Biochemist: The target is a DUF5071 domain-containing protein from Bacillales.

Target sequence: MLKKGWVYLEASVEQLLTLSEEEKRSNLPFVLEWLKVGEIERNEGLAELLLQYPAEITPFIFELLEGEAMDYDLKKWMMENVICKLPFFVKIALEEQLQRIAQLPTDEERKRKLHEVAQTVLDSFI

Starting minibinder: MSKKQRKKIKKKIKNIKGNKKGWKKFRKAAENFSSPEEMVKVFEDVVKDFTDDLEELKKVLEKIKKEEEKQ

This is the structural model for those sequences.
Amino acid sequence: MLKKGWVYLEASVEQLLTLSEEEKRSNLPFVLEWLKVGEIERNEGLAELLLQYPAEITPFIFELLEGEAMDYDLKKWMMENVICKLPFFVKIALEEQLQRIAQLPTDEERKRKLHEVAQTVLDSFI
Amino acid sequence: MSKKQRKKIKKKIKNIKGNKKGWKKFRKAAENFSSPEEMVKVFEDVVKDFTDDLEELKKVLEKIKKEEEKQ
């Protein structure tokens, strides 16, 4: 499915990080959409950007952690680079989803060892 | 952390999960490419509900932590 022309901006993550806080927040829905469709590079800078908005990205994370959802490689990247570093109040809100992945991973989650990542996050709960 | 504290936390988490229908509205707007302005507005509406609920959860956790420090 083709995106309309306003999505053709090939902004690097470095360019996004230079924006004001208001501009970054306004671009967040587009960043998440670009991430979902694979139109933005998944790197340390992007993880840093997302971690500035831990509450705001939570609905996207809930969707991502569903079993048969979208992109298992994205799920792996998010779990390893973003979810594990979220503040505790967000991580505990995700507890049931993390428990499901740890205990009842899908085949694709198991292949990527996401059950191990989920358990590591759960083990960090005091 | 007591059973009472755990039940309070679980209740707040349940409320956050109840906001999934708002996220479905955002997904439909994104799929249809209504406009950048409309996408921002729908996103802000969805995020506000989640942020409000998460802030309440954060306050509960902070209160529990302070209570434990006084013991």
């Amino acid at each position: 499915m083709l995106k309309k022309g306003w999505v053709y901006l090939e902004a690097s993550v470095e360019q996004l990080l230079t924006l004001s806080e208001e501009e970054k927040r306004s671009n967040l829905p587009f960043v998440l959409e670009w991430l979902k469709v694979g139109e933005i590079e998944r790197n340390e800078g992007l993880a840093e950007l997302l971690l500035q908005y831990p509450a705001e990205i939570t609905p996207f994370i809930f969707e991502l952690l569903e079993g048969e959802a979208m992109d298992y490689d994205l799920k792996k990247w998010m779990m390893e680079n973003v979810i594990c570093k979220l503040p505790f109040f967000v991580k505990i809100a995700l507890e049931e989803q993390l428990q499901r992945i740890a205990q009842l991973p899908t085949d694709e989650e198991r292949k990527r060892k996401l059950h191990e990542v989920a358990q590591t996050v759960l083990d960090s709960f005091i | 952390m007591s059973k009472k504290q755990r039940k309070k936390i679980k209740k707040k988490i349940k409320n956050i999960k109840g906001n999934k229908k708002g996220w479905k509205k955002f997904r439909k707007a994104a799929e249809n490419f209504s406009s950048p302005e409309e996408m921002v507005k729908v996103f802000e509406d969805v995020v506000k509900d989640f942020t409000d609920d998460l802030e309440e959860l954060k306050k509960v956790l902070e209160k529990i932590k302070k209570e434990e420090e006084k013991q």

Structural biologist: The structures and binding effects discussed here are all computed predictions rather than measurements.

Biochemist: What happens with asparagine in place of the binder's Phe50?

Structural biologist: The variant ranks far lower than the starting design and is dropped. Phe50 rests against the target's Pro59 and Phe62, and with asparagine the binder cannot be placed reliably. A small polar amide is probably a poor substitute for a ring covering that nonpolar patch.

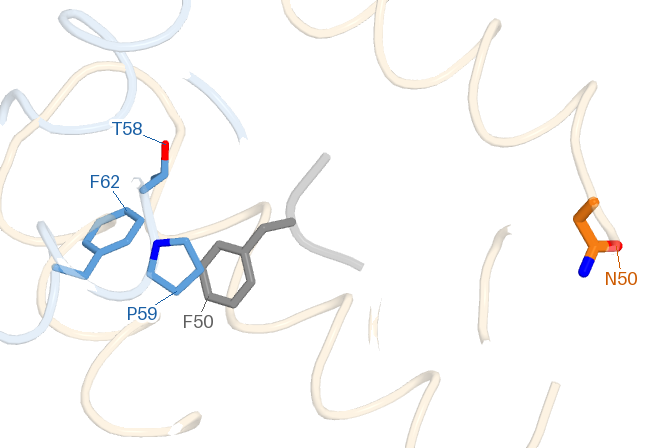
Asparagine in place of Phe50, overlaid on the earlier pose, with the old side chain gray, the new one orange, and target Thr58, Pro59 and Phe62 blue. These views use one predicted model apiece and draw its polar contacts as dashes; the text counts only contacts that most of the models share.

Biochemist: How about valine in place of Trp23, glutamine in place of Arg27 and leucine in place of Pro36?

Structural biologist: Together they are predicted to be strongly deleterious, so the starting design stays. There, Trp23 contacts target Pro59 and Phe60 and hydrogen-bonds to Glu63, Arg27 forms salt bridges with target Glu33 and Glu63, and Pro36 meets target Trp6 and Phe30. The variant has no dependable binding arrangement, and no single replacement can be blamed.

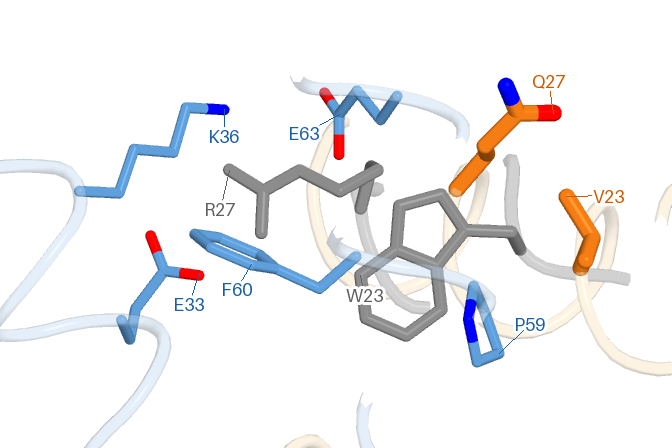
Glutamine in place of Arg27 and valine in place of Trp23, overlaid on the earlier pose near target Glu33, Pro59, Phe60 and Glu63.

Biochemist: And glutamine in place of Glu44, in the binder's second helix?

Structural biologist: That comes out far ahead in the prediction and becomes the best design so far. Glu44 has no consistent target contact, while Gln44 just grazes target Ser26. Elsewhere, binder Arg6 gains a salt bridge to target Glu95. Removing a negative charge may suit a site rich in glutamates, but the contacts do not clearly explain so large a gain.

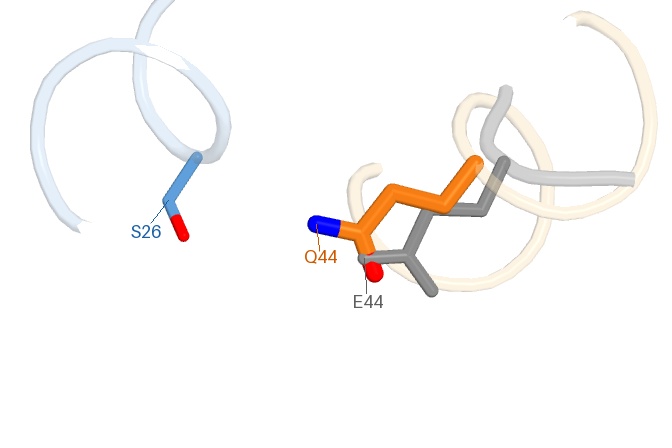
Glutamine in place of Glu44, beside target Ser26.

Biochemist: Building on that, what about histidine in place of Phe26, isoleucine in place of Phe43 and tyrosine in place of Leu61?

Structural biologist: This variant is expected to be a much weaker binder and is set aside. Beforehand, Phe26 lies against target Pro29 and Glu33, Phe43 against target Leu28, Pro29 and Leu32, and Leu61 against target Phe88, Phe89 and Ile92. Afterwards, the binder's placement is uncertain. Altering shape and polarity across these largely hydrophobic patches may spoil the fit.

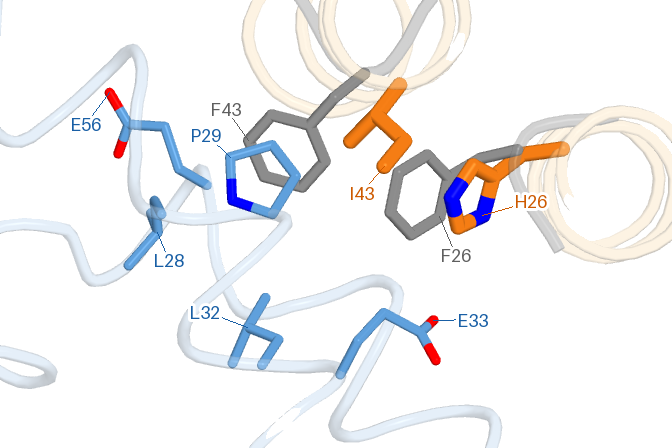
Isoleucine in place of Phe43 and histidine in place of Phe26, with target Leu28, Pro29, Leu32 and Glu33.

Biochemist: What does leucine in place of Ile16 do?

Structural biologist: It ranks lower, so isoleucine stays. From the binder's first helix, Ile16 reaches target Phe62, whereas leucine finds no lasting partner. Other contacts shift too, including the loss of binder Ile9 against target Ile92. The two side chains are the same size, so branching close to the backbone may be what suits this spot.

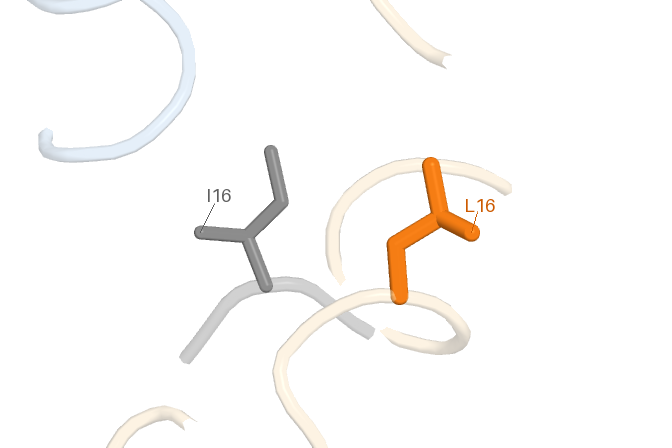
Leucine in place of Ile16, with the old binder overlaid on the new pose.

Biochemist: And glutamate in place of Lys58?

Structural biologist: The predicted effect is strongly negative, and the variant is dropped. Either side chain lies against target Phe89, though binder Leu61 loses its contact with target Ile92. The charge is reversed, but the modest contact change leaves the size of the setback unexplained.

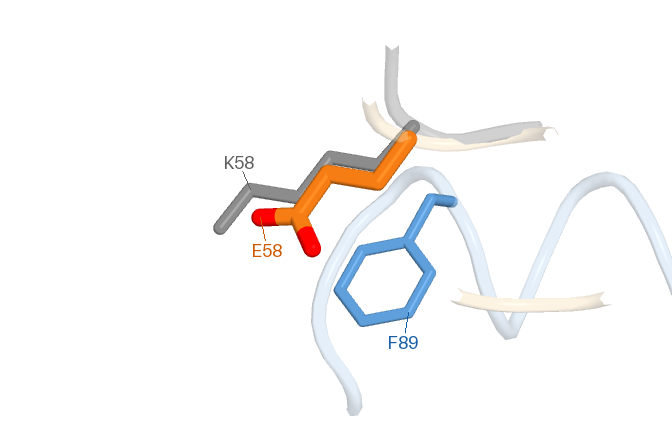
Glutamate in place of Lys58, beside target Phe89.

Biochemist: What about glutamate in place of Lys11, with tyrosine in place of both Trp23 and Phe33?

Structural biologist: That comes out far behind in the prediction and is not kept. In the best design so far, neither Lys11 nor Phe33 steadily touches the target, while Trp23 engages target Pro59, Phe60 and Glu63. Tyrosine may not reproduce the larger ring's coverage and hydrogen bond, but the variant cannot be positioned confidently, and the other replacements could contribute.

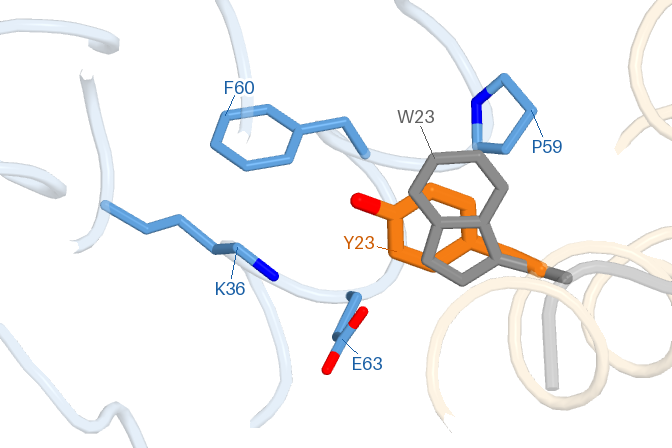
Tyrosine in place of Trp23, with target Lys36, Pro59, Phe60 and Glu63.

Biochemist: Suppose we have alanine in place of Arg6, glutamine in place of Arg27 and isoleucine in place of Leu54?

Structural biologist: The variant ranks far lower and is discarded. Arg6 pairs with target Glu95, and Arg27 with target Glu33 and Glu63, despite the like charge of target Lys36 nearby. Leu54 nestles against target Ala55, Thr58 and Phe89. No reliable complex emerges for the variant, so lost charge pairing and altered packing both remain possible causes.

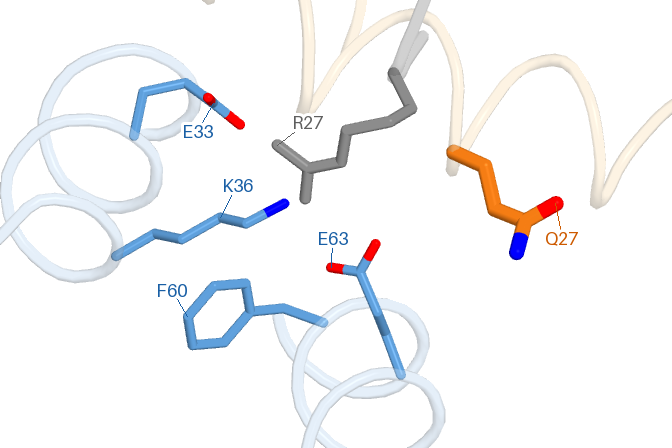
Glutamine in place of Arg27, overlaid on the earlier pose near target Glu33, Lys36 and Glu63.

Biochemist: How does valine in place of Met39 fare?

Structural biologist: This variant is expected to be a stronger binder and becomes the best design so far. Met39, in the second helix, touches only target Phe30, while valine also meets target Leu2, Trp6 and Pro29. The compact side chain may let this hydrophobic patch settle closer. Binder Ala30 and Glu31 also reach target Met1, although some contacts disappear, including binder Arg6's salt bridge.

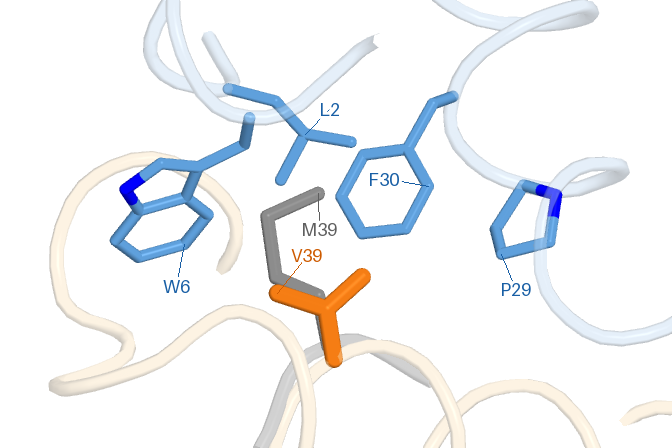
Valine in place of Met39, with target Leu2, Trp6, Pro29 and Phe30.

Biochemist: And lysine in place of Thr51?

Structural biologist: It is predicted to be deleterious, so threonine stays. Thr51 sits against target Ala55 and Glu56. Lysine keeps the Ala55 contact and forms a salt bridge with Glu56, but also approaches the target's positive Arg25. Among other shifts, contacts with target Met1 and Leu2 are lost. Repulsion and repositioning may outweigh the new charge pair.

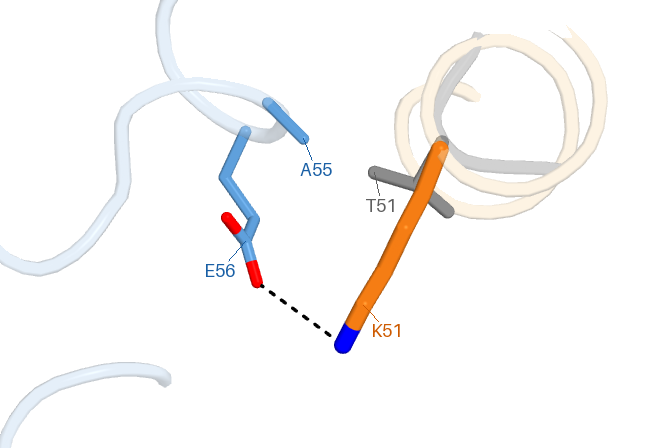
Lysine in place of Thr51, beside target Ala55 and Glu56.

Biochemist: What about aspartate in place of Phe43?

Structural biologist: The predicted effect is large and negative, and phenylalanine is retained. Its ring covers target Leu28, Pro29 and Leu32, whereas the aspartate variant has no convincing placement. Burying a short, charged side chain there would probably cost hydration while supplying little packing.

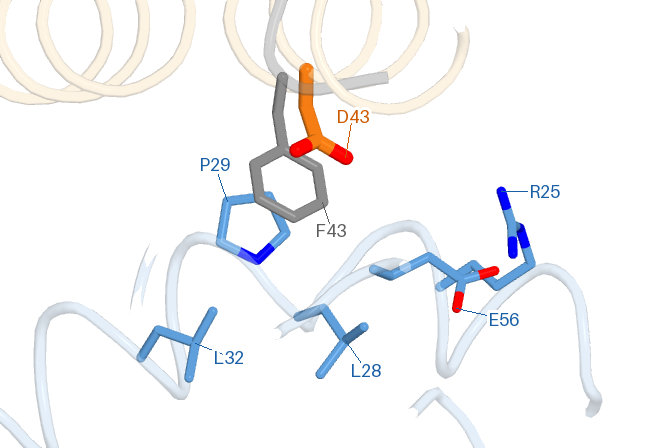
Aspartate in place of Phe43, with target Arg25, Leu28, Pro29, Leu32 and Glu56.

Biochemist: What happens with valine in place of Ile16, methionine in place of Lys20 and glutamate in place of Lys58?

Structural biologist: The combination ranks higher, and all three enter the best design so far. Val16, branched like isoleucine, keeps the contact with target Phe62. Lys20 touches target Phe62 and forms a salt bridge with Glu66, while methionine lies along target Pro59, Phe62 and Glu63, plausibly suiting that partly nonpolar surface. Glu58 still meets target Phe89, and binder Arg6 regains its salt bridge. No replacement can take individual credit. Since Glu58 alone ranks far lower in an earlier background, it may be tolerated here or offset by its companions.

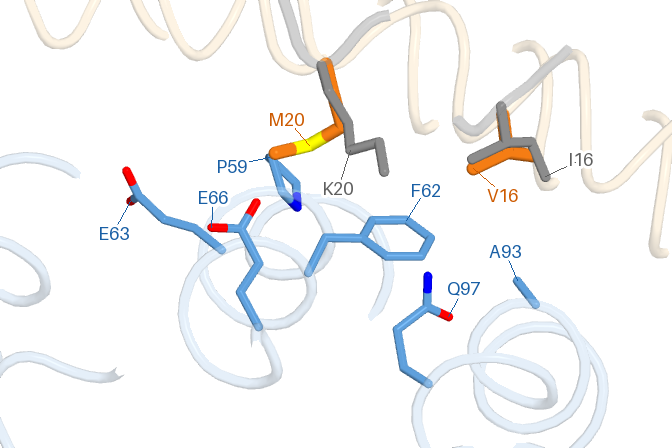
Methionine in place of Lys20 and valine in place of Ile16, with target Pro59, Phe62, Glu63 and Glu66.

Biochemist: And glycine in place of Val16, alanine in place of Leu54 and glutamine in place of Glu58?

Structural biologist: That variant comes out far behind in the prediction and is dropped. Val16 contacts target Phe62, Leu54 contacts target Ala55, Thr58 and Phe89, and Glu58 also touches that Phe89. With the replacements, the binding arrangement is unresolved. Glycine and alanine remove hydrophobic bulk, and glycine can loosen a helix, but the effects cannot be separated.

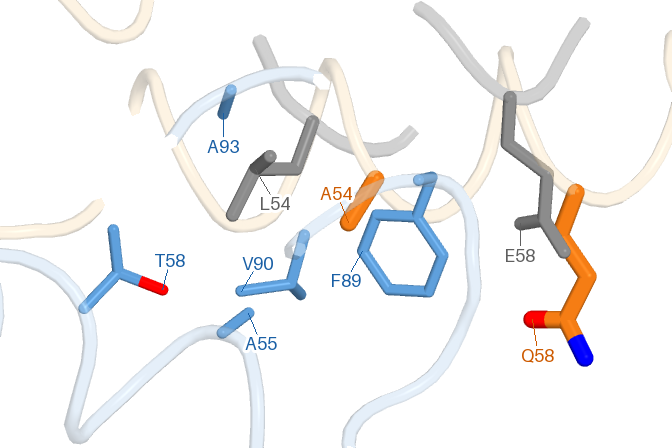
Alanine in place of Leu54 and glutamine in place of Glu58, with target Ala55, Thr58 and Phe89.

Biochemist: How about valine in place of Phe43?

Structural biologist: It is predicted to be strongly deleterious, so Phe43 remains. Without the ring against target Leu28, Pro29 and Leu32, the model again finds no trustworthy placement. Valine is nonpolar, so hydrophobicity alone seems insufficient. The aspartate variant and the combination containing isoleucine also fit a need for phenylalanine's reach and broad face.

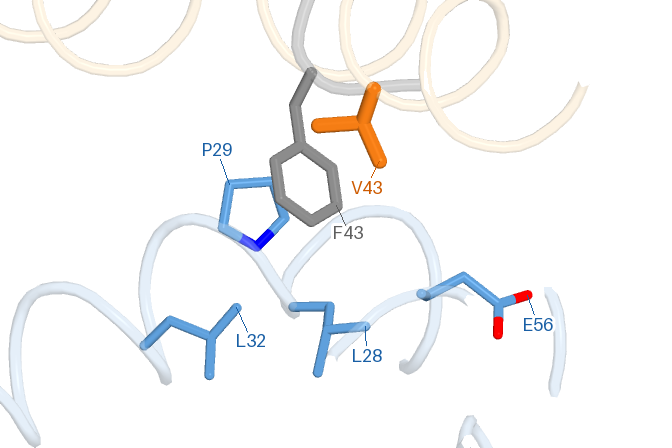
Valine in place of Phe43, with target Leu28, Pro29, Leu32 and Glu56.

Biochemist: What does glutamine in place of Arg6 do?

Structural biologist: It is predicted to be roughly neutral and is not carried forward. The salt bridge to target Glu95 disappears, and glutamine makes no persistent contact. That bridge, which comes and goes among the variants, apparently contributes little.

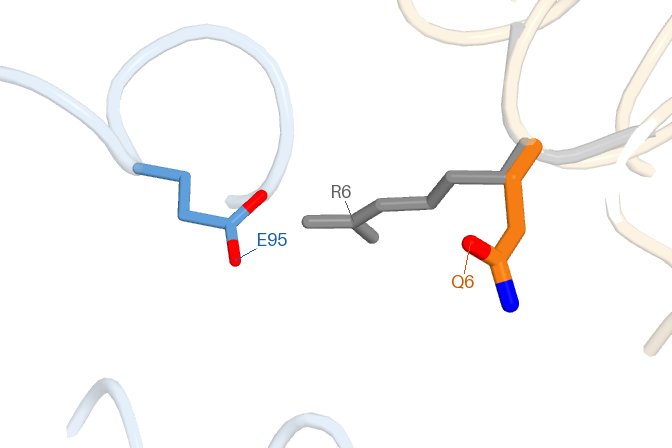
Glutamine in place of Arg6, beside target Glu95.

Biochemist: And glutamine in place of Leu57?

Structural biologist: The variant is expected to be a much weaker binder, so leucine stays. Leu57 only brushes target Phe89, Ile92 and Ala93, yet with glutamine the binder's position becomes uncertain. Such light contacts hardly explain the result. Leucine may help hold the binder's own helices together.

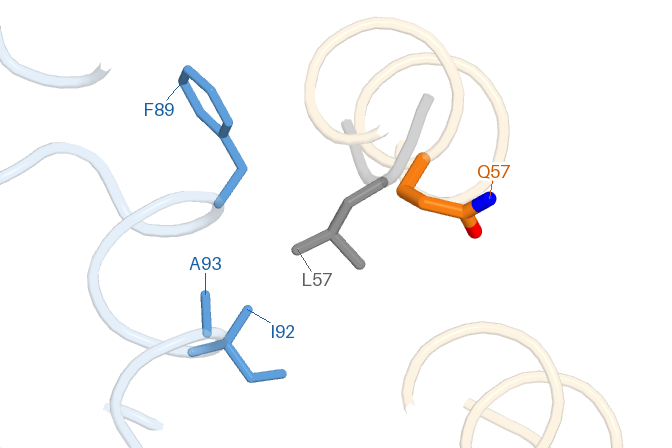
Glutamine in place of Leu57, overlaid on the earlier pose near target Phe89, Ile92 and Ala93.

Biochemist: Which design is best overall?

Structural biologist: The one carrying Val16, Met20, Val39, Gln44 and Glu58. It ranks far higher than the starting design, and its interface is predicted with confidence.

Final sequence: MSKKQRKKIKKKIKNVKGNMKGWKKFRKAAENFSSPEEVVKVFQDVVKDFTDDLEELEKVLEKIKKEEEKQ

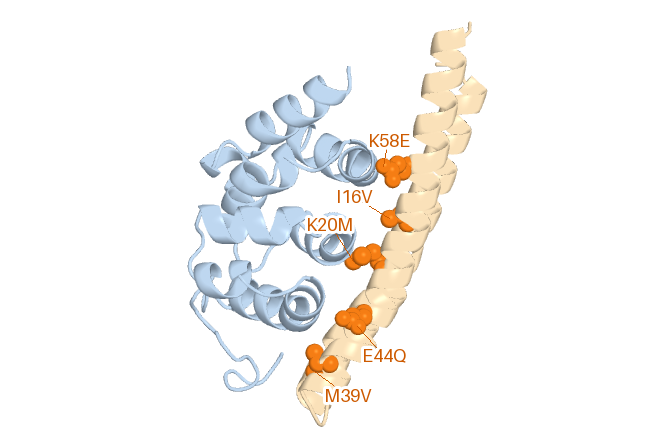
The final complex, with the target pale blue, the binder pale orange and side chains that differ from the start as orange spheres.

Biochemist: So what does this target want from a binder?

Structural biologist: The predictions favor a broad hydrophobic face spanning both helices. The clearest preferences are for large aromatic side chains: binder Phe43 against target Leu28, Pro29 and Leu32, and binder Phe50 against target Pro59 and Phe62. They also favor compact valine at binder position 39, isoleucine or valine at 16, leucine at 57, and neutral glutamine over glutamate at 44.

The binder's Met20, Trp23 and Arg27 engage the region around target Glu63, while its Leu54 and Leu61 cover the region around target Phe89. Keeping these looks sensible, although the evidence comes only from combined replacements.

The predictions argue against small or polar side chains at the binder's main aromatic contacts, and against lysine at 51, near target Arg25. An extra salt bridge is no guarantee of a better rank, and closely fitting nonpolar side chains appear to be the more dependable guide.